Substitutions in a minibinder against a Marispirochaeta peptidyl-prolyl cis-trans isomerase

Target sequence: MKIAQDTVVFIDYILNDGDGNLLEKSDREENFAYLHGYGQLPTKLEEALEGKEAGARVQVSLSPEEGFGDRDEKQIISVPRDRFPEDEEIVNGLQVEAETDHGHQVFTIIDIQDNTVTLDGNHPYAGVDLDFDVTVAQVRAATEEELDHGHVHTGDHHH

Starting binder sequence: QRYRRVDRIRSANDFFRRGGRLRDEFIEYLIEEYGFSRREAIRIINRWYFQQSQPTRVRYRIRLDDDEFFNFLMELFEEFVRRVRR

Structure prediction before any mutation:
Amino acid sequence: MKIAQDTVVFIDYILNDGDGNLLEKSDREENFAYLHGYGQLPTKLEEALEGKEAGARVQVSLSPEEGFGDRDEKQIISVPRDRFPEDEEIVNGLQVEAETDHGHQVFTIIDIQDNTVTLDGNHPYAGVDLDFDVTVAQVRAATEEELDHGHVHTGDHHH
Amino acid sequence: QRYRRVDRIRSANDFFRRGGRLRDEFIEYLIEEYGFSRREAIRIINRWYFQQSQPTRVRYRIRLDDDEFFNFLMELFEEFVRRVRR
Repeated sequence: MKIAQDTVVFIDYILNDGDGNLLEKSDREENFAYLHGYGQLPTKLEEALEGKEAGARVQVSLSPEEGFGDRDEKQIISVPRDRFPEDEEIVNGLQVEAETDHGHQVFTIIDIQDNTVTLDGNHPYAGVDLDFDVTVAQVRAATEEELDHGHVHTGDHHH
Repeated sequence: QRYRRVDRIRSANDFFRRGGRLRDEFIEYLIEEYGFSRREAIRIINRWYFQQSQPTRVRYRIRLDDDEFFNFLMELFEEFVRRVRR
């Protein structure tokens, strides 16, 4: 089956930055699955995969704009130090989950002062050139439920 | 049992992985306020998820009030929608 609109595609990928440093790769135990034609991958990568079959390999380079975006200063916020537990030691580079009744957001601590902690909501790969190396493992038709929800259902099912 | 709040999105990244109420509300928001078709709205939501996805190794949890978080999320989301519409 060829990759087209409304297909579920299982891939293995390696993601490097523009200098060849490894950023991320697919799980060894489970392929990454996506619904093709629904924007779950960057447009340039989806276009390169269009019409490919299982066993095909593609390599695609993305600018920040084509990938995780440029860094955005609006995603940097400051919060009072007392929002953190008093007995917790905090350090730059650690991830913080900011919670509300309506959801939460992950931030990275980038600065710690006596009364203020600066949090960065930018994606870790924001502003980074990306090199995707993708191998197609499997292609199947999407189910009606997957199409209705706009995302893949993977894993073992108990019916 | 440890996370029986399945209808709440725990982060902007969780926003699109779950078929919860908030995801559906944003889909309807895109349809009603921007005039997108449902298919287009789903596509936009999925593209937003890609840009918001990140590895999570959360060490600490903090509380923001609902207005701060909602305003932050909506500002990011609407800026993204404007860029995609372009």

All structures here are models, so every effect on binding is a prediction and not a measurement.

(1) The first mutant combines R39W, L64F and F72W, and ranks lower than the starting design. In the starting binder, helix residue R39 forms a salt bridge with target D6 and a hydrogen bond to Y38. Strand residue L64 lies against target A98, and helix residue F72 against Q75 and F107. The mutant cannot be placed reliably on the target. Lost charge pairing or crowding by the larger rings could be responsible.

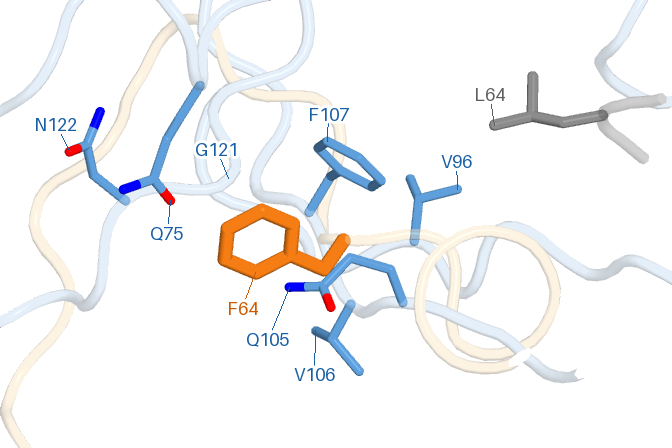
L64F near target V96, Q105 and F107, with the mutant laid onto the earlier pose, the old side chain gray, the new one orange and target residues blue. Here and below, any dashes link polar atoms that lie close in one sampled model; some don't hold up in repeat predictions, and the text doesn't count them.

(2) A12R, G19N and P55V together are predicted to strengthen binding greatly. In the binder's first helix, A12 made backbone hydrogen bonds to target H104 and Q105, whereas R12 forms a salt bridge with E24 and rests against F68. Binder N19 reaches the backbone of target H104, where glycine had no lasting contact. In a binder loop, V55 loses proline's backbone bond to target Q95. The new polar contacts plausibly contribute, but no substitution is tested alone. All three are carried forward.

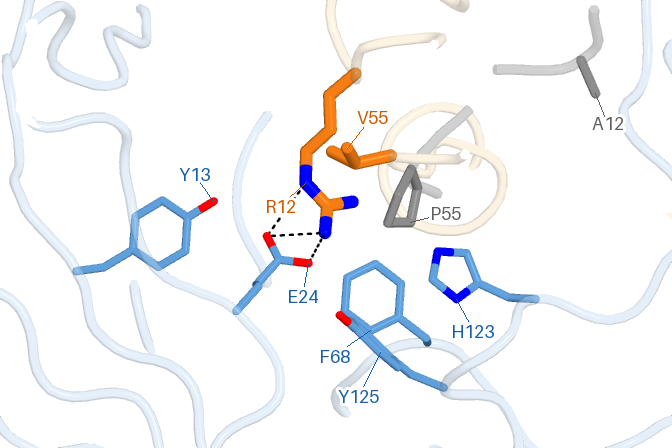
A12R and P55V near target Y13, E24, F68 and H123, with the old binder laid onto the new pose.

(3) With F69L and L73D, both in the binder's third helix, computed binding is about level with the best design so far. F69 covers target T100, G103, H104 and Q105, while the smaller leucine keeps T100 and meets F107. Binder L73 only grazes target Q105, and aspartate makes no lasting contact. A hydrophobic replacement at 69 seems tolerable, but neither substitution is kept.

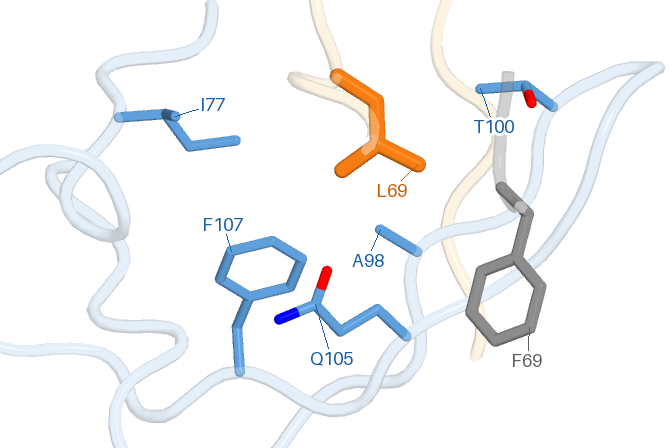
F69L among target I77, A98, T100, Q105 and F107, with the old binder laid onto the new pose.

(4) The R12I and L64T mutant ranks far worse, and its position on the target is uncertain. Isoleucine cannot reproduce the salt bridge from binder R12 to target E24. Threonine puts a shorter, partly polar side chain where binder L64 meets the nonpolar target residues V79 and A98. Either change could account for the drop.

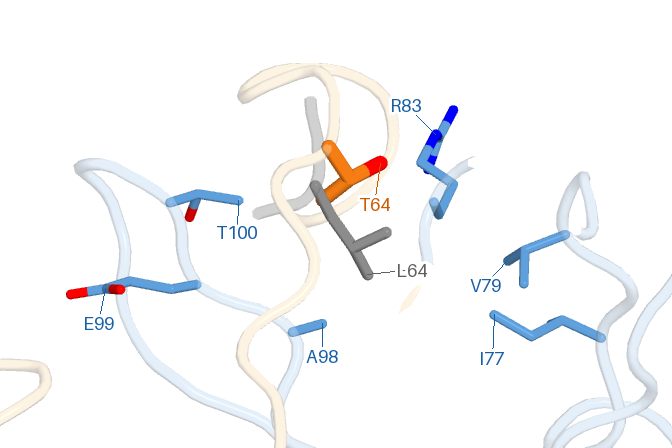
L64T near target I77, V79, R83 and A98.

(5) Computed binding goes down sharply with R12Y, L64K and L73S, and no dependable complex emerges. Tyrosine removes the charge that pairs with target E24, and lysine brings a charge to the nonpolar patch at V79 and A98. Binder position 73 is a less likely cause, since it accepted aspartate in mutant 3. The result suggests that R12, L64 or both matter, without separating them.

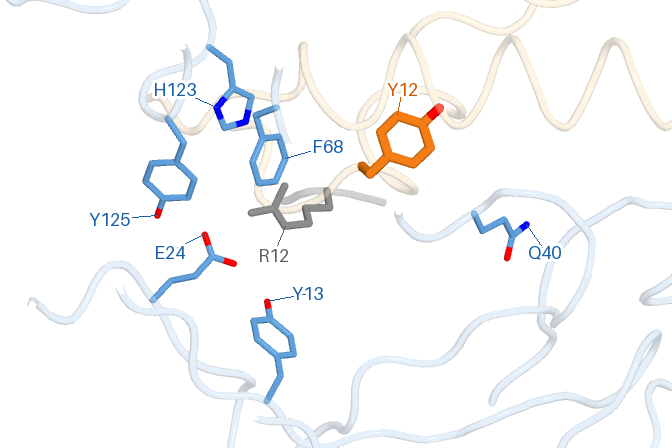
R12Y near target Y13, E24, F68 and Y125, with the mutant laid onto the earlier pose.

(6) R23K, N46A and Q54E are predicted to diminish binding greatly. Binder R23 only brushes target G150, but N46, in the second helix, hydrogen-bonds to the backbone of target Y38 and lies against G39 and Q40. Binder loop residue Q54 nestles against target V106, H123 and P124. The mutant has no trustworthy placement, perhaps because alanine cannot make the side-chain hydrogen bond or because glutamate carries a charge into a largely uncharged site.

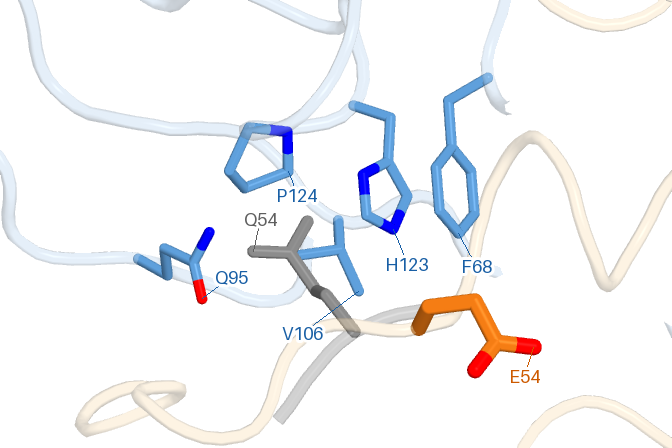
Q54E near target V106, H123 and P124.

(7) The mutant carrying R61Y and D65S ranks lower than the best design so far. From the binder's fourth strand, R61 forms salt bridges with target E97 and E99. Tyrosine lies against both glutamates but cannot complement their charge, which is the likelier explanation. In the following binder loop, D65 skims target R83 and T100, and serine skims only T100.

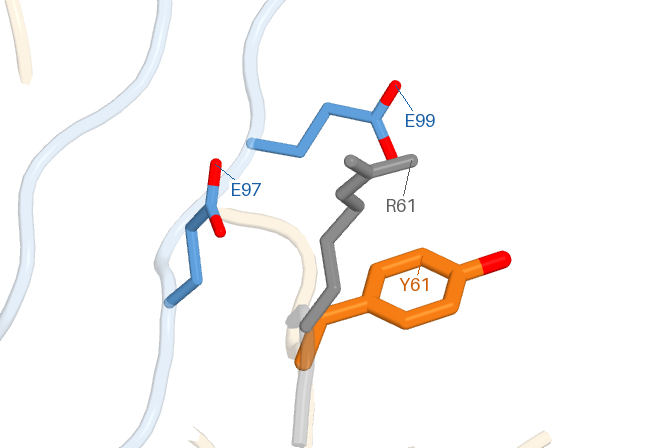
R61Y beside target E97 and E99.

(8) Pairing S53G with R57L is predicted to weaken binding. Binder loop position 53 keeps its backbone hydrogen bond to target H123, and strand position 57 stays in marginal contact with Q95. Binder R18 loses a backbone bond to target H104, but other contacts are gained, and the comparison offers no clear explanation.

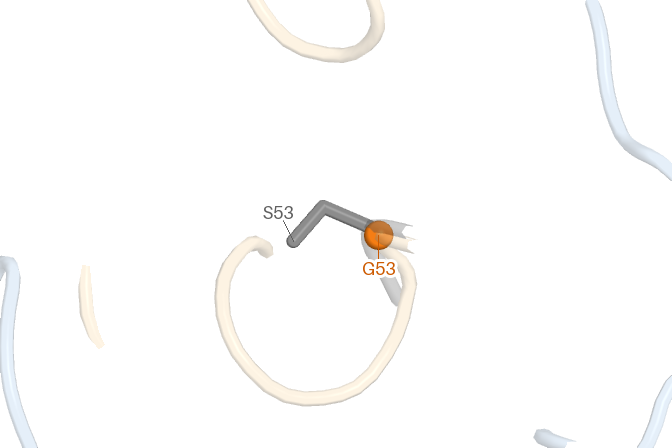
S53G, with no target residue close enough to be drawn.

(9) S53D and V58A give a mutant that ranks worse. The backbone bond from binder position 53 to target H123 again survives. Binder strand residue V58 sits against target V96 and E97, which alanine scarcely reaches, so poorer packing may be the cause. Binder R2 and Y3 also lose their contacts with target D82 and F84.

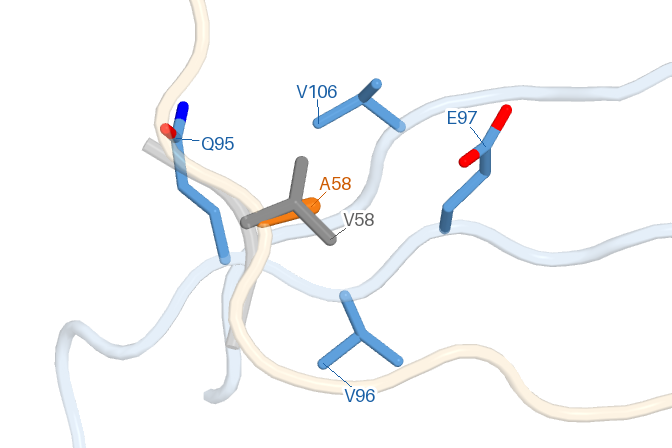
V58A near target Q95, V96, E97 and V106.

(10) With R47S and F50W in the binder's second helix, computed binding goes down. R47 touches target P42 and hydrogen-bonds to the backbone of E66 and G67. The short serine gives these up and bonds only to G39. Tryptophan keeps the contacts of binder F50 with target P42 and F68 and adds L41 and F132. Because the larger ring extends its contacts, the loss of arginine's reach is the more plausible cost.

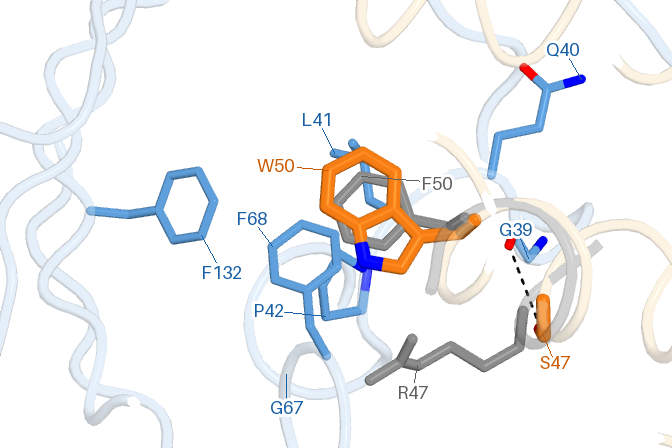
F50W and R47S near target G39, P42, G67, F68 and F132.

(11) The E25L and L73M mutant ranks far higher. In the binder's third helix, the long, flexible methionine settles against target Q105, which leucine only grazed. In the first helix, E25 was marginally in contact with target H102, and leucine has no persistent partner. Hydrogen bonds also appear from binder N13 to target E30 and from binder Q52 to target Q105. Removing a negative charge may help against this acidic target, but these modest changes do not fully explain so large a gain. Both substitutions are carried forward.

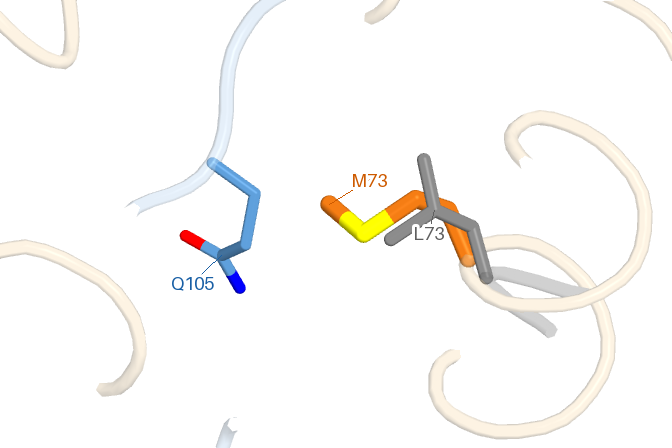
L73M beside target Q105.

(12) F50W, now paired with Q51R, is predicted to boost binding. Binder F50 contacts target F32, Q40, L41, P42 and F68, whereas tryptophan exchanges F32 and L41 for G67 and F132. Binder R51 preserves glutamine's contact with target F68 and its hydrogen bond to the G67 backbone, and also reaches the backbone of E65. The N13 and Q52 bonds gained in mutant 11 disappear. The contrast with mutant 10 suggests that W50 is acceptable and R47S was costly, although the backgrounds differ and the gain could come from R51. This mutant becomes the best design so far.

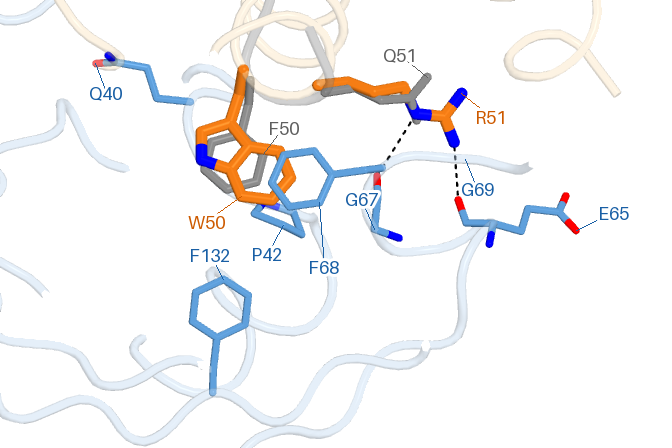
F50W and Q51R near target P42, E65, G67, F68 and F132.

(13) Computed binding goes down steeply with I42T and Q52N, both in the binder's second helix. I42 rests on target G150, while threonine loses that contact and only skims Y38. Binder R23 also loses its hydrogen bonds to the backbone of target H149 and G150, and binder N46 its bond to G150. Position 52 stays peripheral to target Q105 and H123 with either amide. The likeliest reading is that isoleucine helps hold the target's C-terminal segment against the binder.

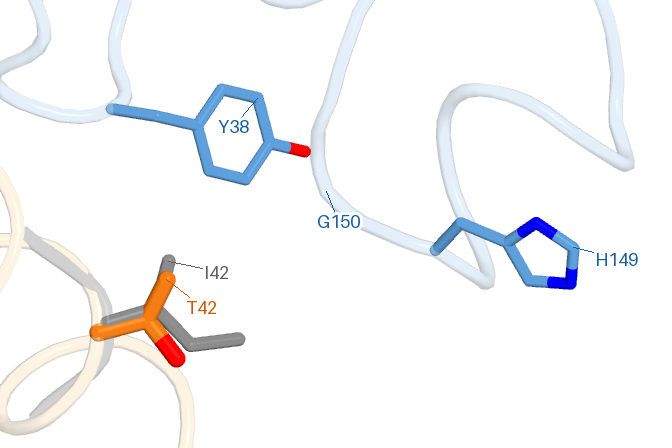
I42T near target Y38, H149 and G150.

(14) R2Y with D66E leaves the ranking essentially unchanged. Near the binder's N terminus, tyrosine meets target D82 and R83, where R2 now has no lasting contact. At the start of the binder's third helix, glutamate adds contact with target T100 and hydrogen bonds to H102, but like aspartate it sits near the negatively charged D101. The extra contacts bring no net predicted benefit, and neither substitution is kept.

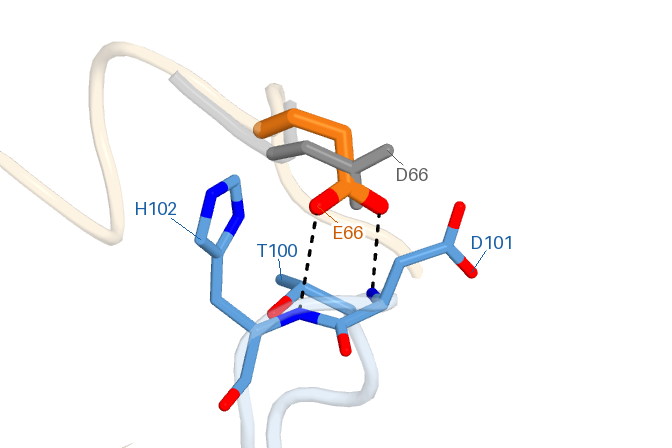
D66E beside target T100, D101 and H102.

(15) When D66E is paired with R57E, computed binding again holds about steady. Binder E66 makes the same contacts as in mutant 14. Binder position 57 only brushes target Q95 with either charge, which may explain why the reversal is tolerated. Binder R10 gains a salt bridge with target D27, while binder Y3 leaves target R83, F84 and P85. The best design so far stays as it is.

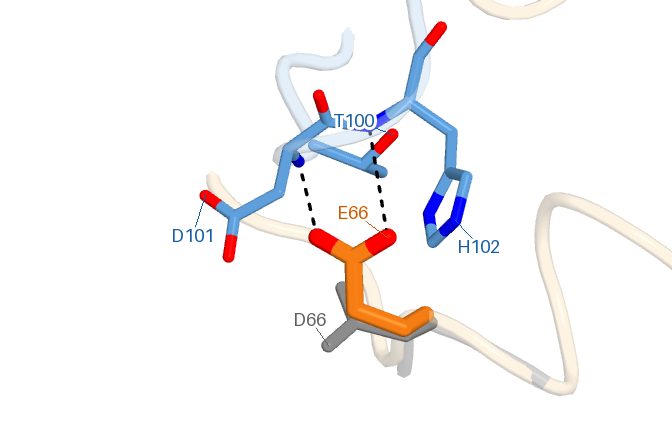
D66E with target T100, D101 and H102.

(16) The D67N and E79A mutant, altered in the binder's third helix, ranks about the same. Asparagine loses the faint contact of binder D67 with target H102. Alanine removes both the salt bridge from binder E79 to target K74 and the like-charge approach to target D72, effects that may cancel. Neither substitution is kept.

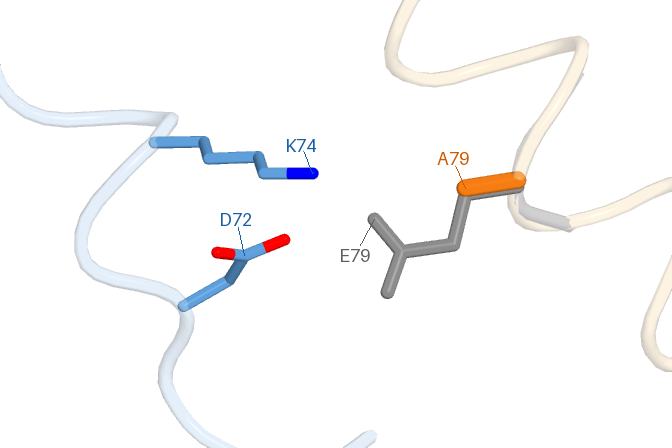
E79A near target D72 and K74.

The best design overall is mutant 12, which carries A12R, G19N, E25L, F50W, Q51R, P55V and L73M. It ranks far higher than the starting design, and its interface is modeled with confidence.

Final binder sequence: QRYRRVDRIRSRNDFFRRNGRLRDLFIEYLIEEYGFSRREAIRIINRWYWRQSQVTRVRYRIRLDDDEFFNFMMELFEEFVRRVRR

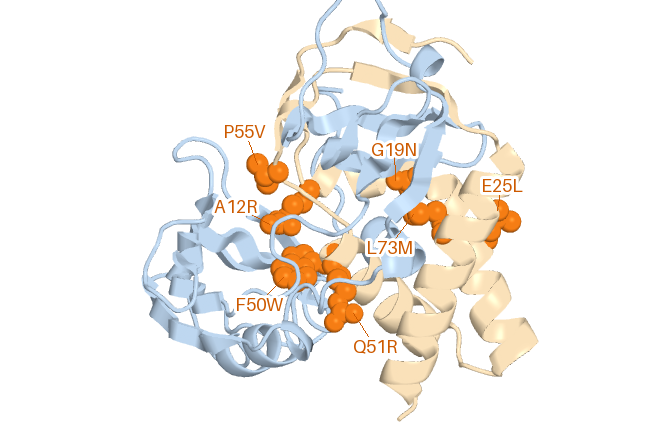
The final complex, with the target pale blue, the binder pale orange and side chains that differ from the start as orange spheres.

The predictions favor a binder whose residues 59 to 64 pair, backbone to backbone, with the target strand from Q95 to E99. Along this stretch they favor valine at binder 58 against target V96, leucine at 64 against A98, and arginine at 61 facing E97 and E99. In the first helix, arginine at 12 complements target E24, and asparagine at 19 bonds to the backbone of H104.

In the second helix, the models favor an aromatic residue at 50 against target P42 and F68, long hydrogen-bond donors at 47 and 51, isoleucine at 42 against G150, and asparagine at 46 for the nearby target backbone. The following loop is best left with its neutral Q54 beside target H123 and P124. In the third helix, hydrophobic residues at 69 and 72 cover the target around T100 and F107, and methionine at 73, introduced together with leucine at 25, accompanies a large predicted gain. Binder positions 2, 66, 67 and 79 appear more permissive.

The predictions argue against removing arginines that face target glutamates, shortening the side chains at 42, 46, 47 or 58, and placing polar or bulkier residues at 64. Because every mutant combines substitutions, each of these preferences remains an inference.